# Side-chain replacements in a minibinder against an Actinomycetes HIT family protein

Target, a HIT family protein from Actinomycetes: MTVPKGWFSSVDRNCVFCAIVSGAMPASVVHEDEDLIAFCDLMPINRGHVLVVPKRHATNLAELPEETGALMFPLAQRLAARIRDSALPADGINLILADGRAAGQTVFHVHLHVIPRMVNDGFALHGGAREATRSDLDQVAGLLRANP

Starting binder, 65 residues: RRRRRRVSPWYLYEIINLFRYIRLAYRVLILDSDDDDEDEAEEKAAFIARLMQQFLDAVREALSQ

Predicted complex (target, then binder):
Amino acid sequence: MTVPKGWFSSVDRNCVFCAIVSGAMPASVVHEDEDLIAFCDLMPINRGHVLVVPKRHATNLAELPEETGALMFPLAQRLAARIRDSALPADGINLILADGRAAGQTVFHVHLHVIPRMVNDGFALHGGAREATRSDLDQVAGLLRANP
Amino acid sequence: RRRRRRVSPWYLYEIINLFRYIRLAYRVLILDSDDDDEDEAEEKAAFIARLMQQFLDAVREALSQ
């Protein structure tokens, strides 16, 4: 037994990524430091698909400390560069973070996908984008600005 | 009657990926661990059960929307 007795009662009991962070479950780790872990996705979109994950549990962006979020993007940049510099095929990179069920989040521990992409690799983002008028765009911008 | 949206391909991918994590947890924590005492075995089974509930909730959400 490599994990302490009672571990599964003492951590976020609903989180597979917390189990990976603790070492209770295996992962193919590509980076680990005090704040972050990055490991290969278990069902990769393409070879080299990795997840950047804060070690401290945060369900979503609202719970993620800004200082932790600030560490995640540079790590994703470095992993993208490693992918491009490797033998893995990569014509491009997607960075995807899903916040909430409507965005497709199913593991409620913040994770940033780093996905190698190739032309015509068969992965599609959502359809349904539509043209917007300048008036609608300005209205949306007004709703989002902090002002009286 | 309102038409409901189809499950997005990304959400379906995420649901299946969650299930694969549950299968991995079952193999590592249950099948590959032979010397648990009764309390450890119960804790691991409860952990797996809670993960399965998350999967079922995700499926229910996909079917209701």

The binder met the target with two helices. On helix 1, W10 lay among target I96, G104, H113, I115 and F123, while binder Y13 and N17 faced the target loop carrying D41 and M43. Farther along, binder Y21 and L24 covered a hydrophobic patch that included target V16, F17, M25 and L42. Helix 2 mainly followed the target's N-terminal stretch, around F8 and N14.

All structures and outcomes here were computed, and none was checked by experiment. Each variant was built on and compared with the baseline, the best design up to that point.

## D35→I

Binder D35, in the loop between the helices, had no steady contact with the target. The predicted effect of isoleucine was negative, and the starting design remained the baseline. The new residue found no steady partner either, so contacts did not explain the loss. An exposed hydrophobic group may have suited this acidic loop poorly.

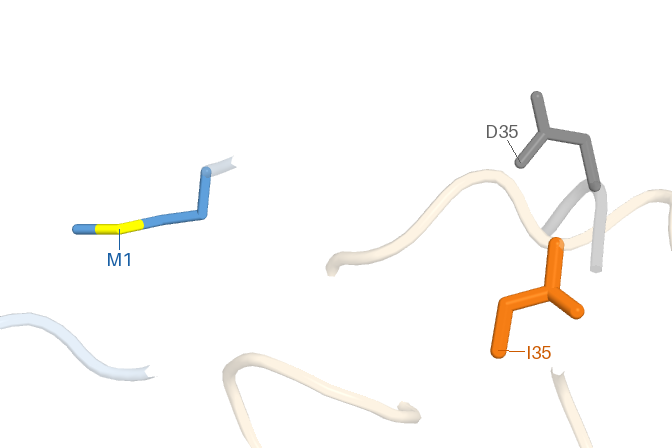
Binder D35→I near target M1, with the old side chain gray, the new one orange and the target blue. These views use one predicted model apiece and draw its polar contacts as dashes; the description keeps to bonds found in a majority of the models.

## I30→V

This replacement shortened I30, a helix 1 residue that did not steadily touch the target. Computed binding was essentially unchanged, and I30 was retained. Valine also stayed out of the interface. Binder Y13 and R20 each lost a contact with target M43, apparently at little cost.

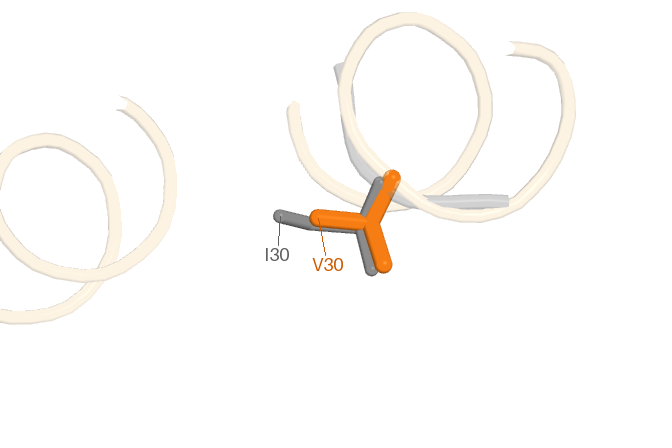
Binder I30→V, with no target residue close enough to be drawn.

## W10→Y, L18→H and Q54→Y

Binder W10 sat in the pocket around target I96 and F123, L18 rested on target T106, and Q54 hydrogen-bonded to the backbone of target N14. Together the replacements were predicted to be harmless, but with no gain they were not kept.

Y10 occupied much the same pocket and hydrogen-bonded to target H113. H18 bonded to the backbone of target T106 and touched V107, while Y54 lay against target F108. The new interactions may have roughly balanced those given up.

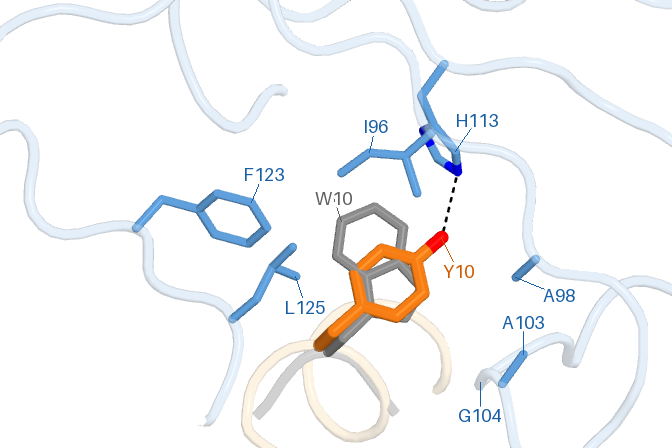
Binder W10→Y among target I96, A98, G104, H113 and F123.

## A25→I

The methyl group of A25, on helix 1, lay against target M25. Isoleucine was disfavored by the calculation, so alanine stayed. I25 still touched target M25, which now also met binder Y21. Added contact was thus no guarantee of improvement, and a bulky β-branched residue may have fitted this spot less comfortably than small, helix-favoring alanine.

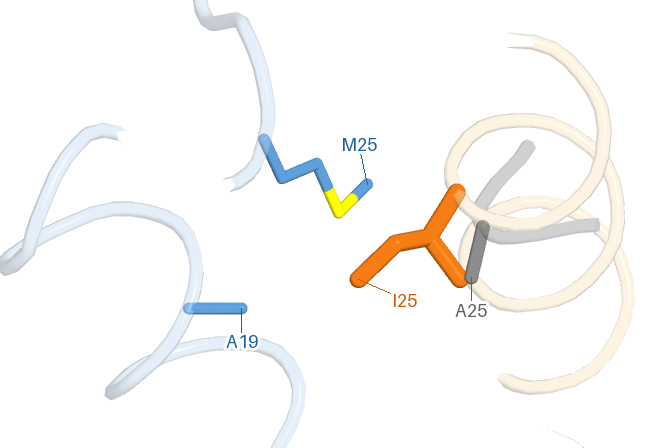
Binder A25→I beside target A19 and M25.

## I16→V, E43→T and F47→A

Binder I16 touched target M43. On helix 2, E43 hydrogen-bonded to the backbone of target G6, and F47 leaned on target F8. Computed binding went down sharply, and the variant was discarded.

The binder could no longer be placed reliably on the target. Removing an aromatic ring and trimming other interface side chains plausibly weakened the hold of both helices, but no single replacement could be blamed.

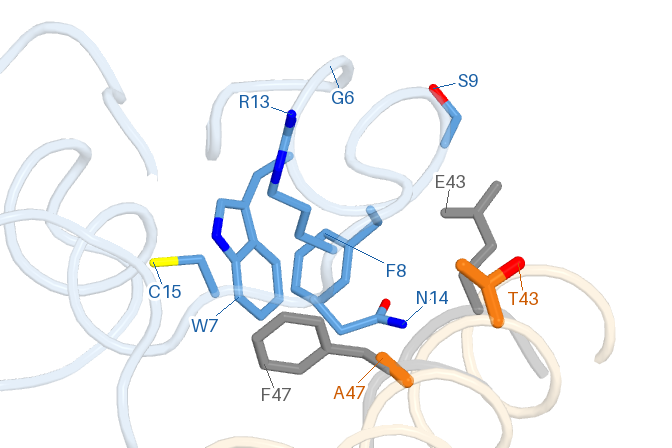
Binder F47→A and E43→T near target G6, W7, F8 and N14.

## L24→V

On helix 1, L24 reached target M25, P26 and L42. The predicted effect of valine was neutral, leaving the baseline as it was. V24 kept target M25 and P26 but fell short of L42, suggesting that a smaller hydrophobic group was enough for this part of the patch.

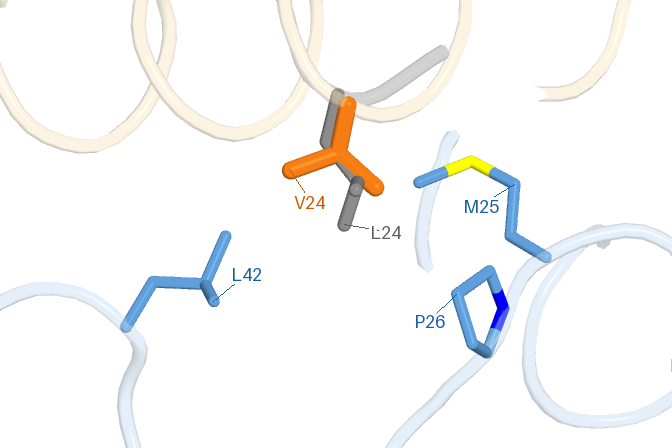
Binder L24→V with target M25, P26 and L42.

## I15→Q

I15, also on helix 1, only grazed target T106. Glutamine was predicted to diminish binding and was not adopted. Q15 was just as peripheral, but binder W10 lost contact with target G104, Y11 with target T106, and Y13 with the backbone of target M43. The replacement may have acted indirectly, by changing how the helix was seated.

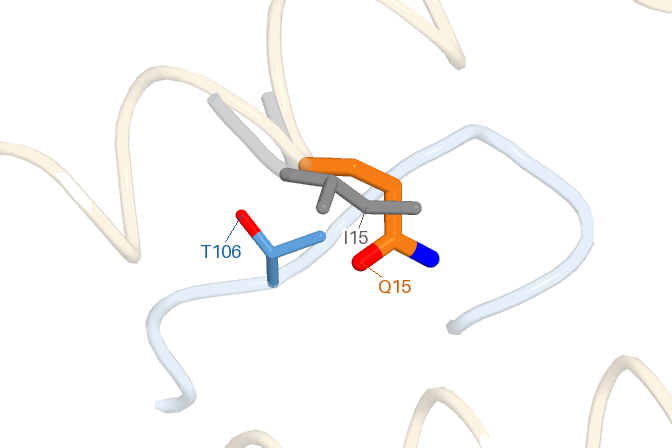
Binder I15→Q near target T106.

## L18→N, V28→I and L29→R

Along helix 1, L18, V28 and L29 touched target T106, P26 and F8, respectively. The combination was strongly disfavored by the calculation and was dropped. No trustworthy arrangement of the complex emerged. Exchanging interface leucines for polar and charged residues may have removed useful nonpolar surface, though the individual effects could not be separated.

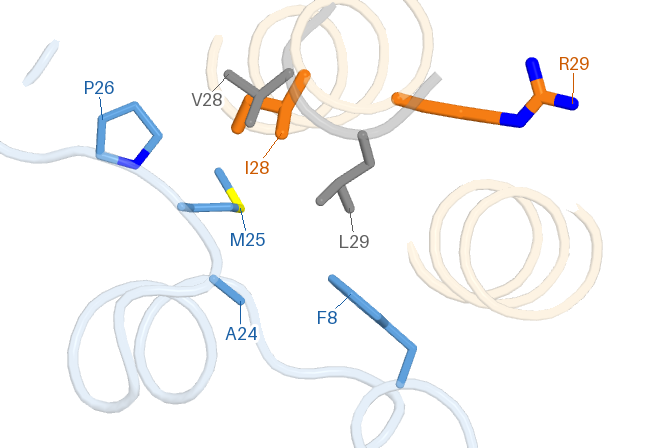
Binder V28→I and L29→R near target F8, A24, M25 and P26.

## W10→V, D36→T and D39→Q

Binder W10 filled the pocket lined by target I96, H113 and F123. In the binder's loop, D36 had no steady partner, and D39 on helix 2 just brushed target K5. The predicted effect was strongly negative, and the baseline stood.

The position of the binder became uncertain. Valine's inability to fill an aromatic-sized pocket was a likely cause, consistent with the earlier tolerance of tyrosine, but the loss of the aspartates could also have mattered.

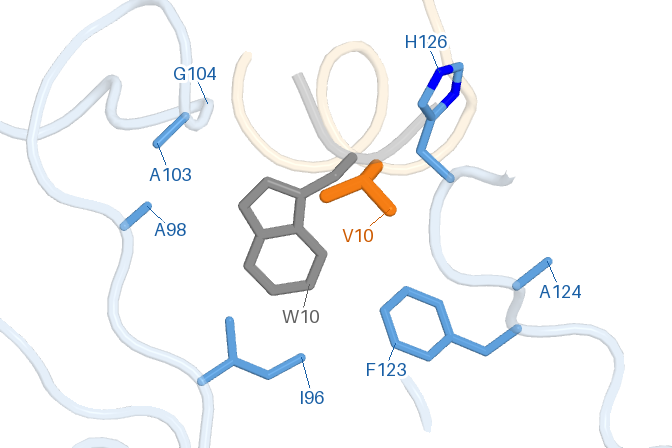
Binder W10→V among target I96, A98, G104 and F123.

## Y13→R

Y13, on helix 1, hydrogen-bonded to target D41 and the M43 backbone, and lay against target M43 and I45. Arginine was predicted to boost binding, and this variant became the baseline.

Binder R13 preserved the contacts with target M43 and I45 while forming a salt bridge with D41. Its long aliphatic stem could stand in for the ring, and the charge pairing probably outweighed the contacts that binder W10 and E14 lost around target G104 and T106.

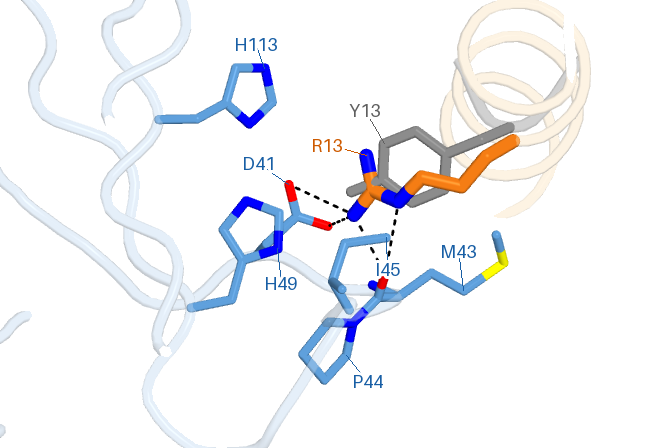
Binder Y13→R with target D41, M43 and I45.

## N17→R

One helical turn along, binder N17 also hydrogen-bonded to target D41 and the M43 backbone, and rested against M43. With arginine, computed binding went up, so R17 joined R13 in the baseline.

R17 formed a salt bridge with target D41, stayed against M43 and hydrogen-bonded to target H111. The longer, positive side chain seemed to suit an acidic site with a further polar partner within reach.

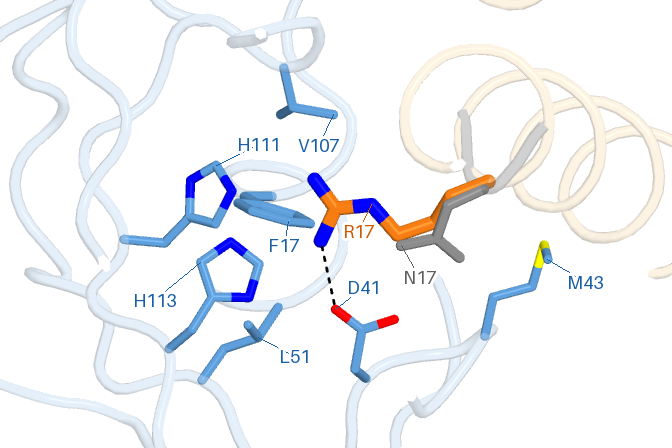
Binder N17→R with target D41, M43, H111 and H113.

## Y21→L

The ring of binder Y21 covered target V16, F17 and L42. Leucine made little difference to predicted binding and was not carried forward. L21 kept target V16 and L42 but lost F17, while binder L18 regained target T106. An aliphatic group apparently covered enough of this hydrophobic surface.

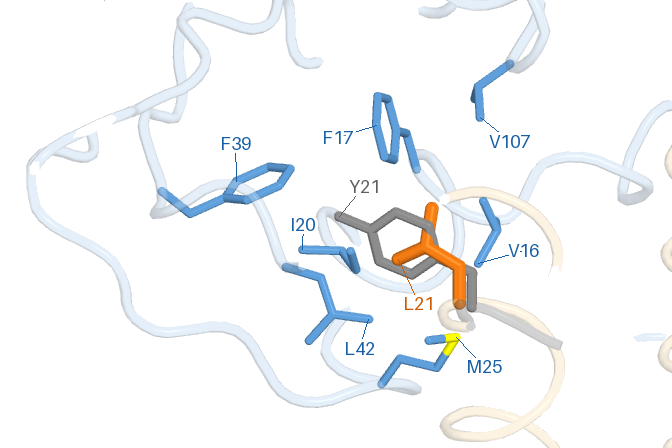
Binder Y21→L among target V16, F17, I20 and L42.

## I16→P

I16 sat within helix 1, against target M43. Proline was predicted to be very harmful, and isoleucine was retained. P16 still touched target M43, although binder R13 no longer lay against that residue. Such modest contact changes hardly explained so large a loss. Proline lacks the amide hydrogen needed for helical hydrogen bonding, so it probably strained the helix between binder R13 and R17.

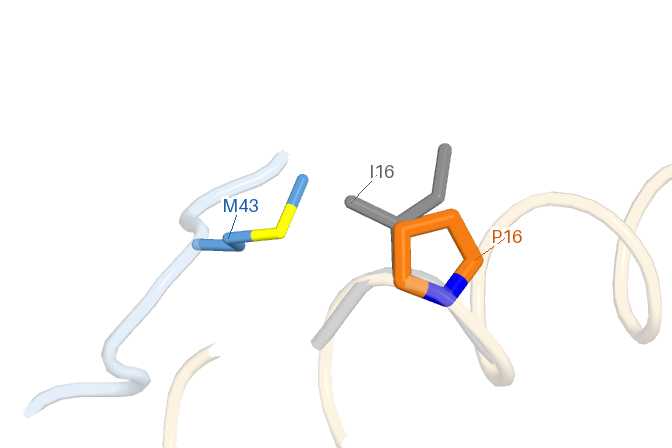
Binder I16→P beside target M43.

## E43→F

In this baseline, E43 on helix 2 made only glancing contact with target F8. Computed binding held level with phenylalanine, and E43 stayed. The new ring lay against target W7, F8 and R13, but binder F47 lost its contact with target F8. One aromatic group may simply have taken over from another.

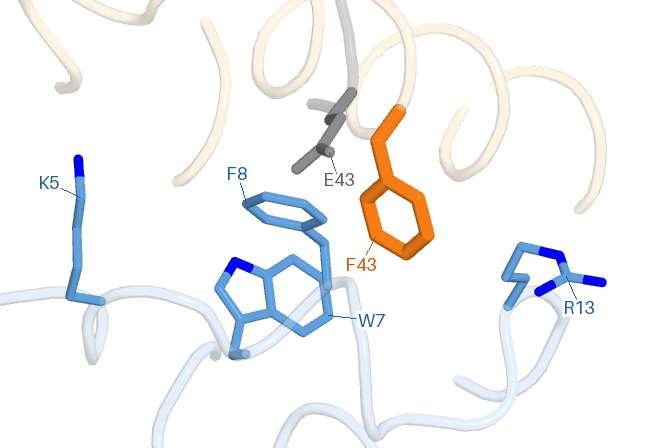
Binder E43→F near target K5, W7, F8 and R13.

## E14→N, L18→F and A58→L

Binder E14 touched target T106 and hydrogen-bonded to it through its own backbone. Binder L18 skimmed target T106 and V107, while A58 on helix 2 had no steady contact. The predicted effect was positive, and all three replacements entered the baseline.

Binder N14 kept the interactions with target T106 and added a hydrogen bond to the backbone of target G104. F18 reached target V16 and V107, and L58 settled against target R101, T106 and F108. The larger hydrophobic residues probably filled unused space while asparagine matched the loop backbone, but the credit belonged to the set as a whole.

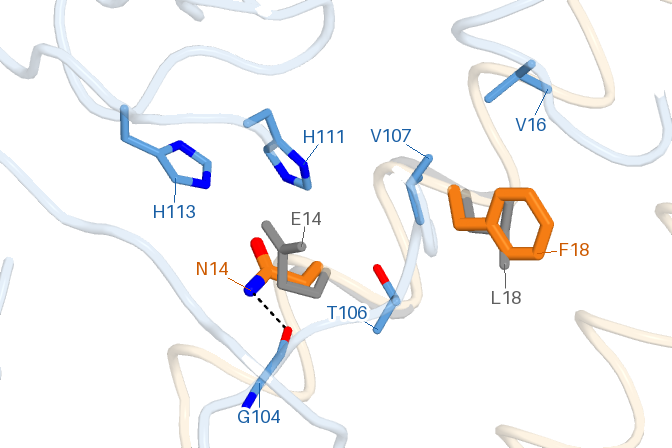
Binder E14→N and L18→F with target V16, G104, T106 and V107.

## Y21→L alongside F18

Binder Y21 now touched target V16, F17, I20 and L42 and hydrogen-bonded to the L42 backbone. In this setting leucine was neither favored nor disfavored by the calculation, so tyrosine remained. L21 held target V16, F17 and L42 but gave up I20 and the hydrogen bond. Both tests suggested that hydrophobic coverage mattered more here than the hydroxyl group.

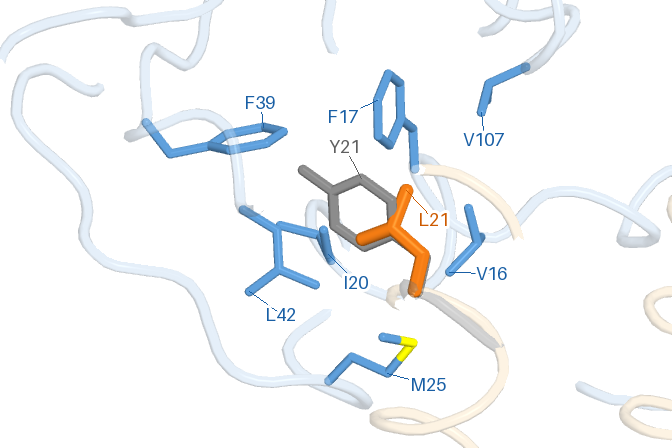
Binder Y21→L with target V16, F17, I20, L42 and V107.

## I48→V

I48, on helix 2, had no lasting contact with the target. Valine left predicted binding about where it was, and the baseline did not change. V48 likewise stayed off the target. Other helix 2 residues gained contacts near target W7 and F8 while binder F18 and Y21 lost some, shifts that may have cancelled out.

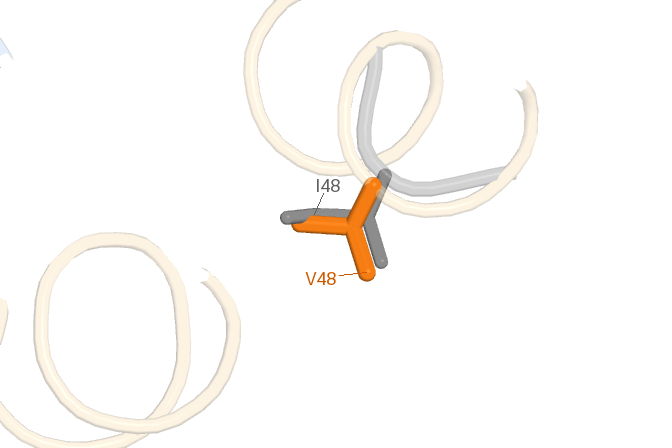
Binder I48→V, with no target residue near enough to appear.

## The final design

The best design carried Y13→R, E14→N, N17→R, L18→F and A58→L. The calculation favored it strongly over the start, and its interface was modelled with confidence.

Final sequence: RRRRRRVSPWYLRNIIRFFRYIRLAYRVLILDSDDDDEDEAEEKAAFIARLMQQFLDLVREALSQ

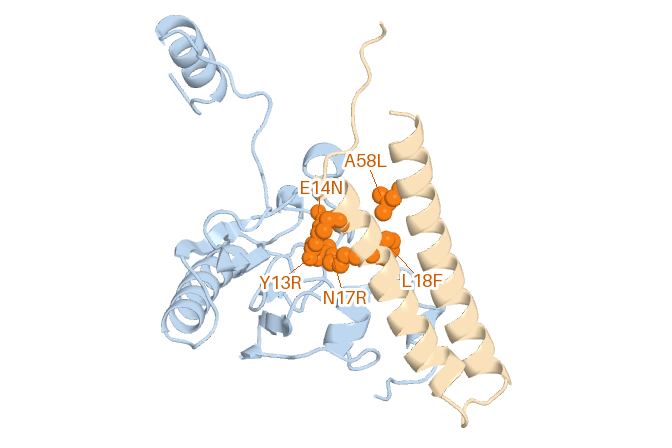
The whole final complex, with the target pale blue, the binder pale orange and the side chains that differ from the start as orange spheres.

## What this target wanted from a binder

The predictions most clearly favored arginine at binder positions 13 and 17, each tested as a single replacement, pairing with target D41 while lying along M43. As a group, they also favored asparagine at 14 against the target G104 backbone, phenylalanine at 18 against target V16 and V107, and leucine at 58 near target T106 and F108.

Around this center, the favored designs kept an aromatic residue at binder position 10 in the target's I96 and F123 pocket, hydrophobic residues at 21 and 24, and alanine at 25. Binder L29 and F47 covered target F8, although neither was tested alone. Leucine at 21, valine at 24 and phenylalanine at 43 were tolerated without predicted gain.

The predictions argued against proline at 16 within the contact helix, a bulky isoleucine at 25, and combinations that stripped large hydrophobic side chains from the interface. They also disfavored I15→Q and D35→I, so even positions with little or no target contact could not be assumed free to change.